# Designing a minibinder against a nucleotidyl transferase domain: a step-by-step discussion

The target is a polymerase nucleotidyl transferase domain-containing protein from an Elusimicrobiota bacterium. The binder is a 71-residue minibinder. All structures and binding outcomes discussed here were computed; none was measured.

Target sequence: MFKIRSRIERKILNYFFLNEEKRNYVNELARIIEEDAKNVHRILLHLEDTGILTSEFAGKERYFSVNKKNPVYKEYKSIFLKTAGIDELLRKVLKPIKELKEAYIYGSYANKKFASNSDIDLLLVGNHNVITAQRILNKIQKNINREINVVNITPEEIERKKKNKDQFVKTVFSNKIIKLL

Starting design: NDDDDEEGLTPEQREFLKRLRKRVKKEINKQLEILDELDLSEEELDEILDAMEKAEKKFYKKIRKILRENN

The two are predicted to dock like this:
């Protein structure tokens, strides 16, 4: 259904689908997602042509935003986020972290209960270096303009909490979650 | 770990730690962004990140000890 997208296109779509109330001009967006402005501009024009984004002029500046008038906007957004969006981005950056065994998205984002303003809550299970994980996730948090909250737990501790029916662990796994690793 | 952080603490002390963790996380992120300006090898970066993790664990262990002694 959807073709594999360029790195810059995925960054643009992740930003706008996670920040649906924002409008941005080219240089502003290029700075946020840390990409070349000429390439960002070319891809923004393409995304407008396909009807996913729209633009308007305010003075000399052209501002881009999501096109909610597109009759399949919600379906496109949902498919993108599940196949090439933030879920896949997080899998890609978390997978190489040494001694990280499991990773989950939980909370509001996983349950699709709130619009674009919900934090992304991550549970990381492993003996990994927590500052290494924090460094990687901070870069993504900045590019998508969305806070990522991380809970780190060791495999021994999570097993102990499951046996003791810990309230946090029980709540996380009894609601909808997205398994990343 | 997060569960160990709350053991033996009052609700007020837990809220204090929550505020402190949020602020410390922000400061560590600033430090990490500055470190990205250095042209570190993978090995050099891993050594620094390991040292930062150990320092953070030691800091919170000492804070929790002080808080528990004040109960």

The starting design put two helices and its N-terminal loop against the target. In helix 1, Lys25 hydrogen-bonded to target Gln134 and Ile148, Ile28 and Leu32 covered target Ile131, Asn29 hydrogen-bonded to target Gln134 and Asn138, and Asp36 formed salt bridges with target Arg135 and Lys139. In helix 2, Leu49, Met52 and Glu53 covered the stretch from target Asn129 to Arg135. In the loop, Asp3 paired with target Lys161, while Asp4 sat near target Glu157, which has the same charge.

## 1. L45Y

Leu45, in helix 2, made only slight contact with target Arg135. The replacement brought in a larger, aromatic side chain with a hydroxyl group.

This was a far poorer predicted binder, so the starting design remained the best design so far. Tyr45 did gain a hydrogen bond to Arg135 and packed against it, but Glu33 lost its packing on target Lys142 and Leu49 lost its packing on Arg135. The bulkier ring probably disturbed these neighbors.

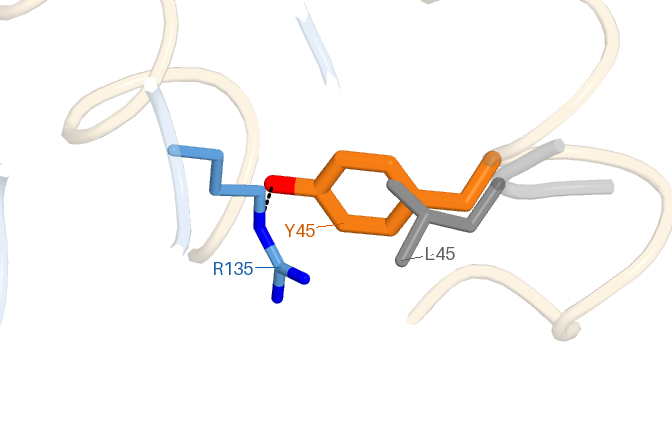
Close-up of L45Y beside target Arg135, with the old side chain in gray, the new one in orange and the target residue in blue. In every panel, a dashed line is a polar contact in that particular model; only those that persist from model to model count as bonds in the text.

## 2. E33S/L45Y/E53N

Glu33 hydrogen-bonded to target Asn138 and formed a salt bridge with target Lys142. Leu45 grazed Arg135. Glu53 packed on target Asn129, Val130 and Ile131, and its side chain hydrogen-bonded to the backbone of Val130. This step made 33 shorter and uncharged, 45 aromatic, and 53 a neutral amide.

Predicted affinity fell sharply, and the starting design was kept. The model gave no reliable placement, so new contacts can't be read. Losing two acids may have contributed, but L45Y had already done badly alone.

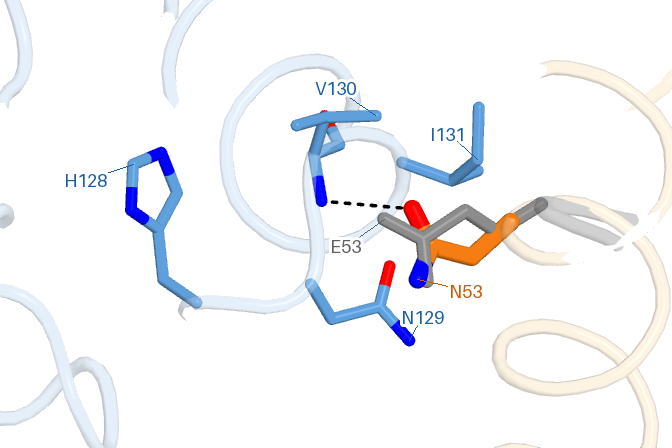
Close-up of E53N with target His128, Asn129, Val130 and Ile131.

## 3. N29L/E33D/E53D

Asn29 hydrogen-bonded to target Gln134 and Asn138 and packed on Asn138. Glu33 and Glu53 had the contacts described in the previous step. Here 29 became greasy, while both acids kept their charge but became shorter.

The trio came out far behind in the prediction, and the starting design stayed in place. Again the interface was too uncertain to read. Leucine cannot replace asparagine's hydrogen bonds, which is a plausible factor, though the three changes can't be separated.

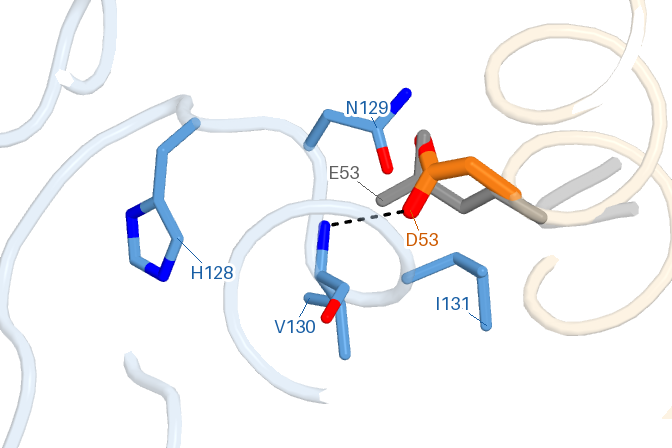
Close-up of E53D with target His128, Asn129, Val130 and Ile131.

## 4. D50F

Asp50, in helix 2, lay at the edge of the interface and just brushed target Asn129. The replacement exchanged a small acid for a large aromatic ring.

The prediction hardly moved, and the starting design was retained. Phe50 touched Asn129 as lightly as Asp50 had, which probably explains why the swap mattered so little.

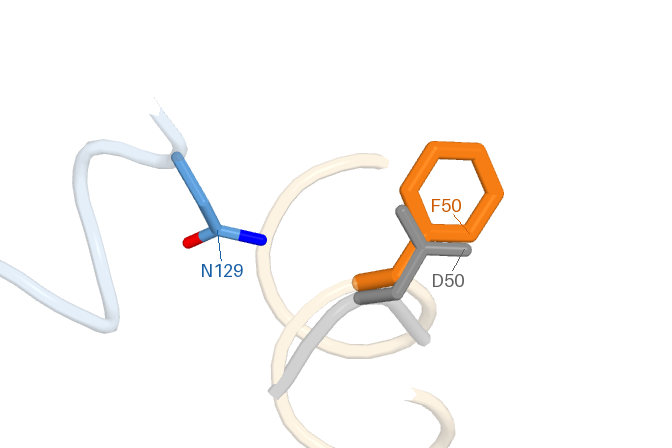
Close-up of D50F with target Asn129.

## 5. D39G/E53D/E56R

Asp39, in the loop between the helices, had no steady contact with the target. Glu53 packed on Asn129, Val130 and Ile131 and hydrogen-bonded to the backbone of Val130. Glu56 lightly touched Val130 and Ile131. This step removed a side chain at 39, shortened the acid at 53 and reversed the charge at 56.

The triple variant was a better predicted binder and became the best design so far, so Gly39, Asp53 and Arg56 were carried forward. Asp53 kept the bond to Val130's backbone, and Arg56 now packed on Val130. Asp3 lost its packing on Lys161, and Glu33 its bond to Asn138. Arginine's longer side chain may have helped, but the gain belongs to the set.

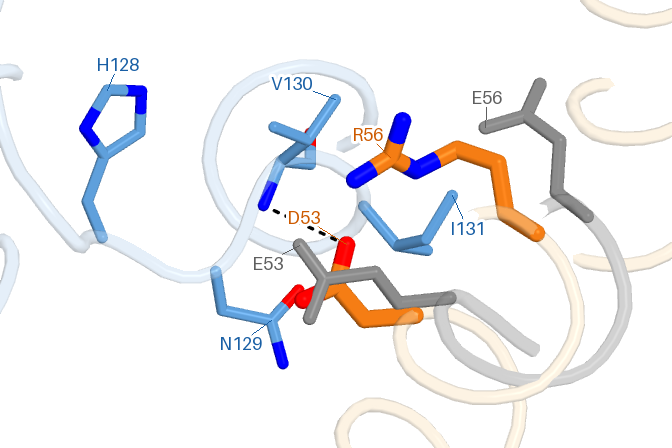
Close-up of E53D and E56R with target His128, Asn129, Val130 and Ile131.

## 6. D2E/D36N/D53S

Asp2 had no steady contact with the target. Asp36 formed a salt bridge with Arg135, and Asp53 packed on Asn129 and Ile131 while bonding to Val130's backbone. The replacements lengthened the acid at 2 and removed the charge at 36 and 53.

This is expected to be a much weaker binder, and the design from step 5 stood. No dependable interface emerged. Asparagine cannot form the salt bridge that Asp36 made, which is one likely contributor among three changes.

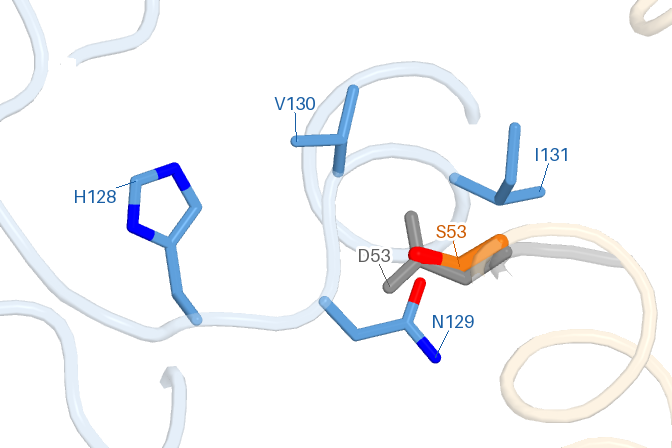
Close-up of D53S, laid onto the earlier design's pose, with target His128, Asn129, Val130 and Ile131.

## 7. N29D/L32P/L45F

Asn29 hydrogen-bonded to Gln134 and Asn138, Leu32 packed on Ile131 and Arg135, and Leu45 grazed Arg135. The step put an acid at 29, a proline inside helix 1 and an aromatic ring at 45.

Predicted affinity dropped a long way, leaving the step 5 design in front. The model did not settle on a pose. Proline commonly disrupts helices, so L32P is a reasonable suspect, though not an isolated one.

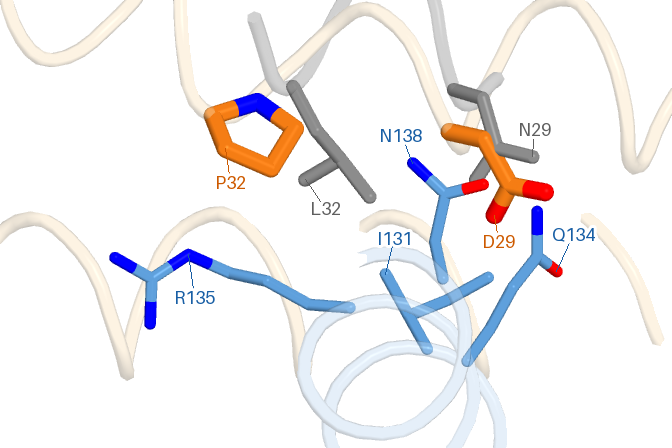
Close-up of N29D and L32P, laid onto the earlier design's pose, with target Ile131, Gln134, Arg135 and Asn138.

## 8. D53A

Asp53 packed on Asn129 and Ile131, and its side chain hydrogen-bonded to Val130's backbone. This single replacement cut it back to a methyl group.

On its own, the change made a far poorer predicted binder, and Asp53 was kept. The new contacts could not be read with confidence. Alanine has no polar group with which to bond to Val130, and that loss is the likeliest reason.

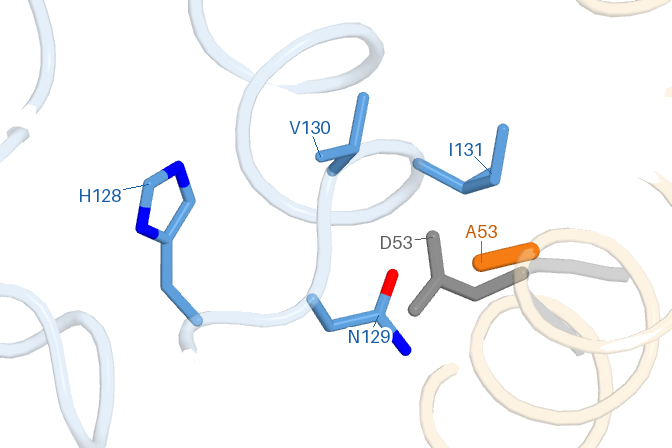
Close-up of D53A, laid onto the earlier design's pose, with target His128, Asn129, Val130 and Ile131.

## 9. D2S/K25R/D53F

Asp2 had no steady contact. Lys25 hydrogen-bonded to Gln134 through its backbone and to Ile148's backbone through its side chain. Asp53 had the contacts just described. The step made 2 neutral, kept a positive charge at 25 and placed a large ring at 53.

The variant came out far behind in the prediction, so nothing was carried forward. Its pose was unreliable. Phenylalanine, like alanine, lacks a side chain that can hydrogen-bond to Val130, which may be part of the problem.

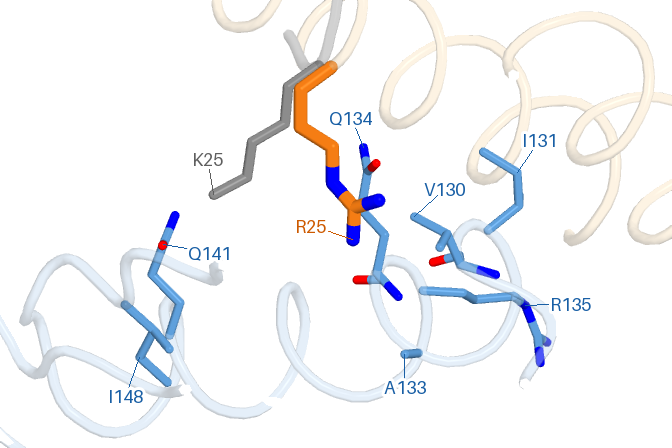
Close-up of K25R, laid onto the earlier design's pose, with target Val130, Ile131, Ala133, Gln134, Arg135, Gln141 and Ile148.

## 10. D3E/N29D/D53E

In the best design so far, Asp3 hydrogen-bonded to target Asn152, Asn29 to Gln134 and Asn138, and Asp53 to Val130's backbone. This step lengthened the acids at 3 and 53 and made 29 acidic.

Predicted affinity was about level, and the step 5 design was kept. Glu3 reached Val151, Ile153, Lys161 and Phe168, with a salt bridge to Lys161, but it also lay near the like-charged Asp166. Asp29 kept both hydrogen bonds and Glu53 kept its bond to Val130, while Lys25 lost its link to Ile148. Gains and losses may have roughly cancelled.

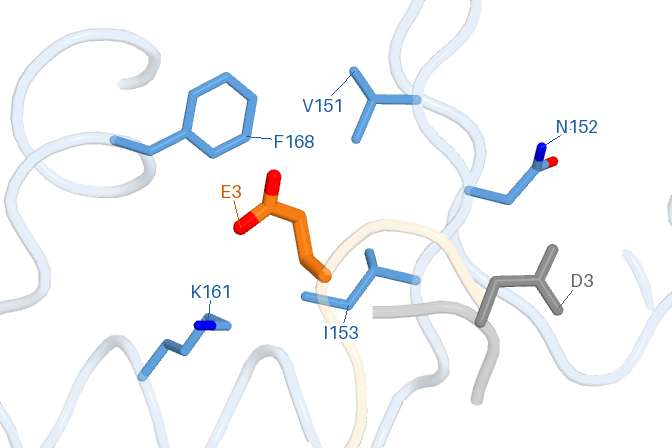
Close-up of D3E, with the old binder laid onto the new pose, and target Val151, Asn152, Ile153, Lys161 and Phe168.

## 11. E33V/L45M/R56E

Glu33 formed a salt bridge with Lys142, Leu45 skimmed Arg135, and Arg56 packed on Val130. The replacements removed the charge at 33, put a flexible side chain at 45 and returned 56 to glutamate.

The result was a poorer predicted binder, and the step 5 design held. Met45 packed on Arg135, but Val33 had no steady contact, Glu56 only grazed Val130 and Ile131, and Lys25 lost its bond to Ile148. Uncharged valine cannot pair with Lys142, which probably contributed.

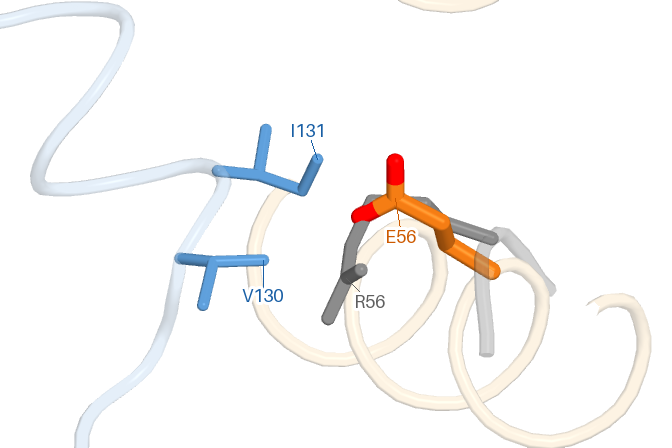
Close-up of R56E with target Val130 and Ile131.

## 12. K25A/N29K/L49T

Lys25 bonded to Gln134 and Ile148, and Asn29 to Gln134 and Asn138. Leu49 packed on Thr132 and Arg135, with a backbone hydrogen bond to Asn129. This step stripped 25 down, put a long positive chain at 29 and made 49 smaller and more polar.

The combination is expected to be a weaker binder, and it was not adopted. Lys29 gained a salt bridge with target Glu147 and bonds to Gln141 and Ile148. Ala25 lost its steady contacts, Thr49 shifted to Ile131, and Asp36 lost its salt bridge with Arg135. The new lysine probably did not make up for those losses.

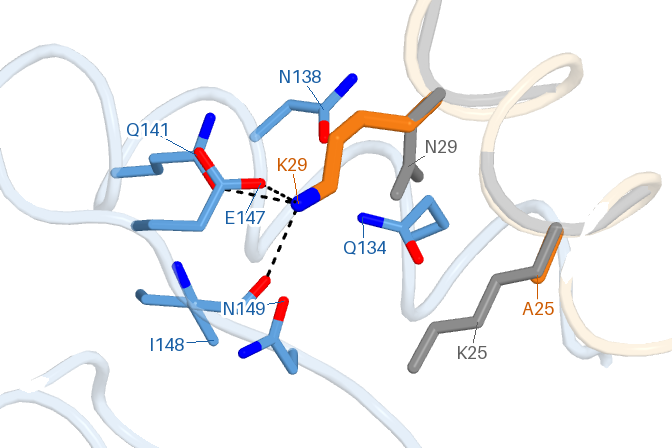
Close-up of N29K and K25A, with the old binder laid onto the new pose, and target Gln134, Asn138, Gln141, Glu147, Ile148 and Asn149.

## 13. D2Y/K25R/M52F

Asp2 had no steady contact, Lys25 bonded to Gln134 and Ile148, and Met52 packed on Ile131. Aromatic rings came in at 2 and 52, and arginine at 25.

This version came out behind in the prediction, and the step 5 design stayed the best so far. Tyr2 packed on Val130 and Asn152, and Phe52 still covered Ile131. Arg25 packed on Gln134 but lost the bond to Ile148. The contacts, several of them gains, do not clearly explain the drop.

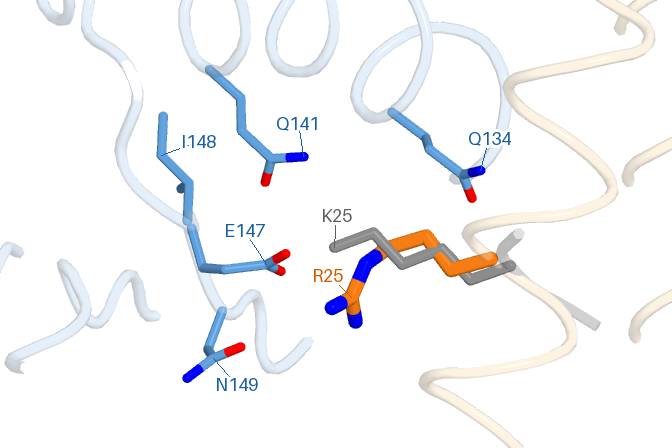
Close-up of K25R with target Gln134, Gln141, Glu147, Ile148 and Asn149.

## 14. D3N/K25R/M52F

Asp3 hydrogen-bonded to Asn152, while Lys25 and Met52 had the contacts given in the previous step. K25R and M52F appeared again, now with a neutral amide at 3.

Predicted affinity fell, and the three replacements were dropped. Asn3 only grazed Asn152, Lys161 and Phe168. Arg25 kept its bonds to Gln134 and Ile148 and added a salt bridge with Glu147, yet the variant still fell short. The weaker contact at 3 may have mattered, but the contacts leave the cause open.

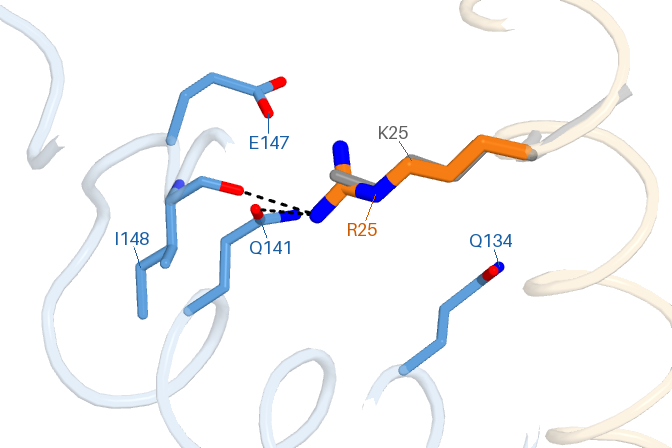
Close-up of K25R with target Gln134, Gln141, Glu147 and Ile148.

## 15. D4L

Asp4, in the N-terminal loop, made only faint contact with Asn152 and Lys161. This single replacement exchanged its charge for a greasy side chain.

D4L was a better predicted binder and became the best design so far. Leu4 packed on Val151, Ile153, Lys161 and Phe168, and its backbone hydrogen-bonded to Lys161. Asn1 also gained hydrogen bonds to the backbones of Gly126 and His128. A hydrophobic side chain likely suits this largely nonpolar patch better than an acid.

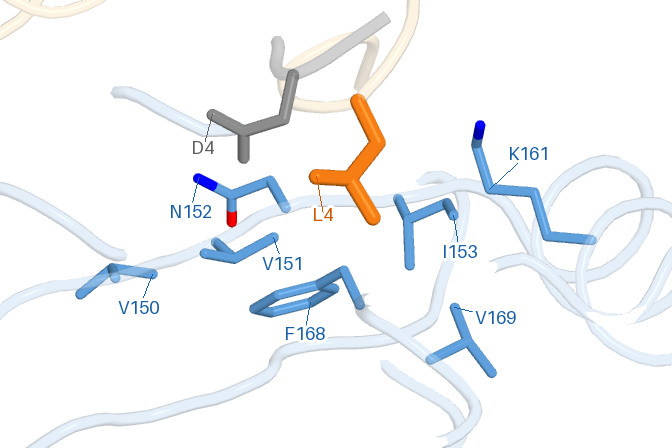
Close-up of D4L with target Val150, Val151, Asn152, Ile153, Lys161, Phe168 and Val169.

## The final design

The overall best is the design from step 15, carrying D4L, D39G, E53D and E56R. It is predicted to be a far stronger binder than the starting design.

Final design: NDDLDEEGLTPEQREFLKRLRKRVKKEINKQLEILDELGLSEEELDEILDAMDKARKKFYKKIRKILRENN

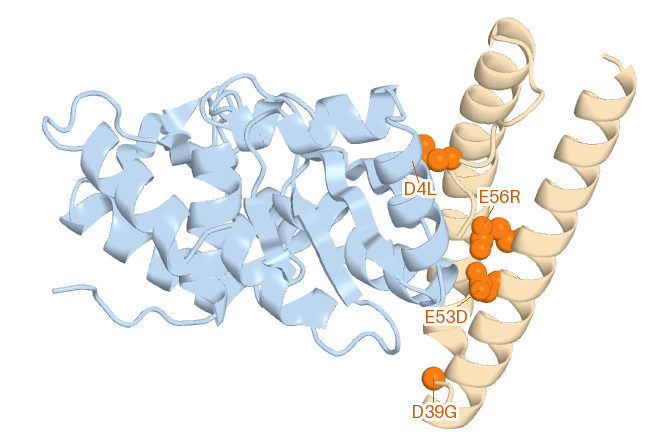
The whole final complex, with the target in pale blue, the binder in pale orange and the side chains that differ from the start as orange spheres.

## What this target wants from a binder

The predictions favor a hydrophobic residue at position 4, against target Val151, Ile153 and Phe168. This is the clearest gain, because D4L was tested alone. Nearby, Asp3 hydrogen-bonds to Asn152; glutamate was tolerated there in a combination.

Position 53 favors an acid that can reach the backbone of Val130. Both aspartate and glutamate appeared in good designs. Alanine failed alone, and asparagine, serine and phenylalanine failed in combinations. Arg56 adds packing on Val130, though its benefit was never isolated.

In helix 1, the predictions favor keeping Lys25 for Gln134 and Ile148, a small polar or acidic residue at 29 for Gln134 and Asn138, and Asp36 for Arg135 and Lys139. Ile28, Leu32, Leu49 and Met52 supply the greasy surface over Ile131 and its neighbors. Changes at 25, 32, 36, 49 and 52 were tested only in combinations, all of which did worse, so the evidence for each is suggestive.

Avoid tyrosine at 45, which did badly alone; phenylalanine and methionine there also belonged to losing sets. A proline within helix 1 looks risky too. Finally, extra contacts are no guarantee: several variants gained them without any predicted improvement.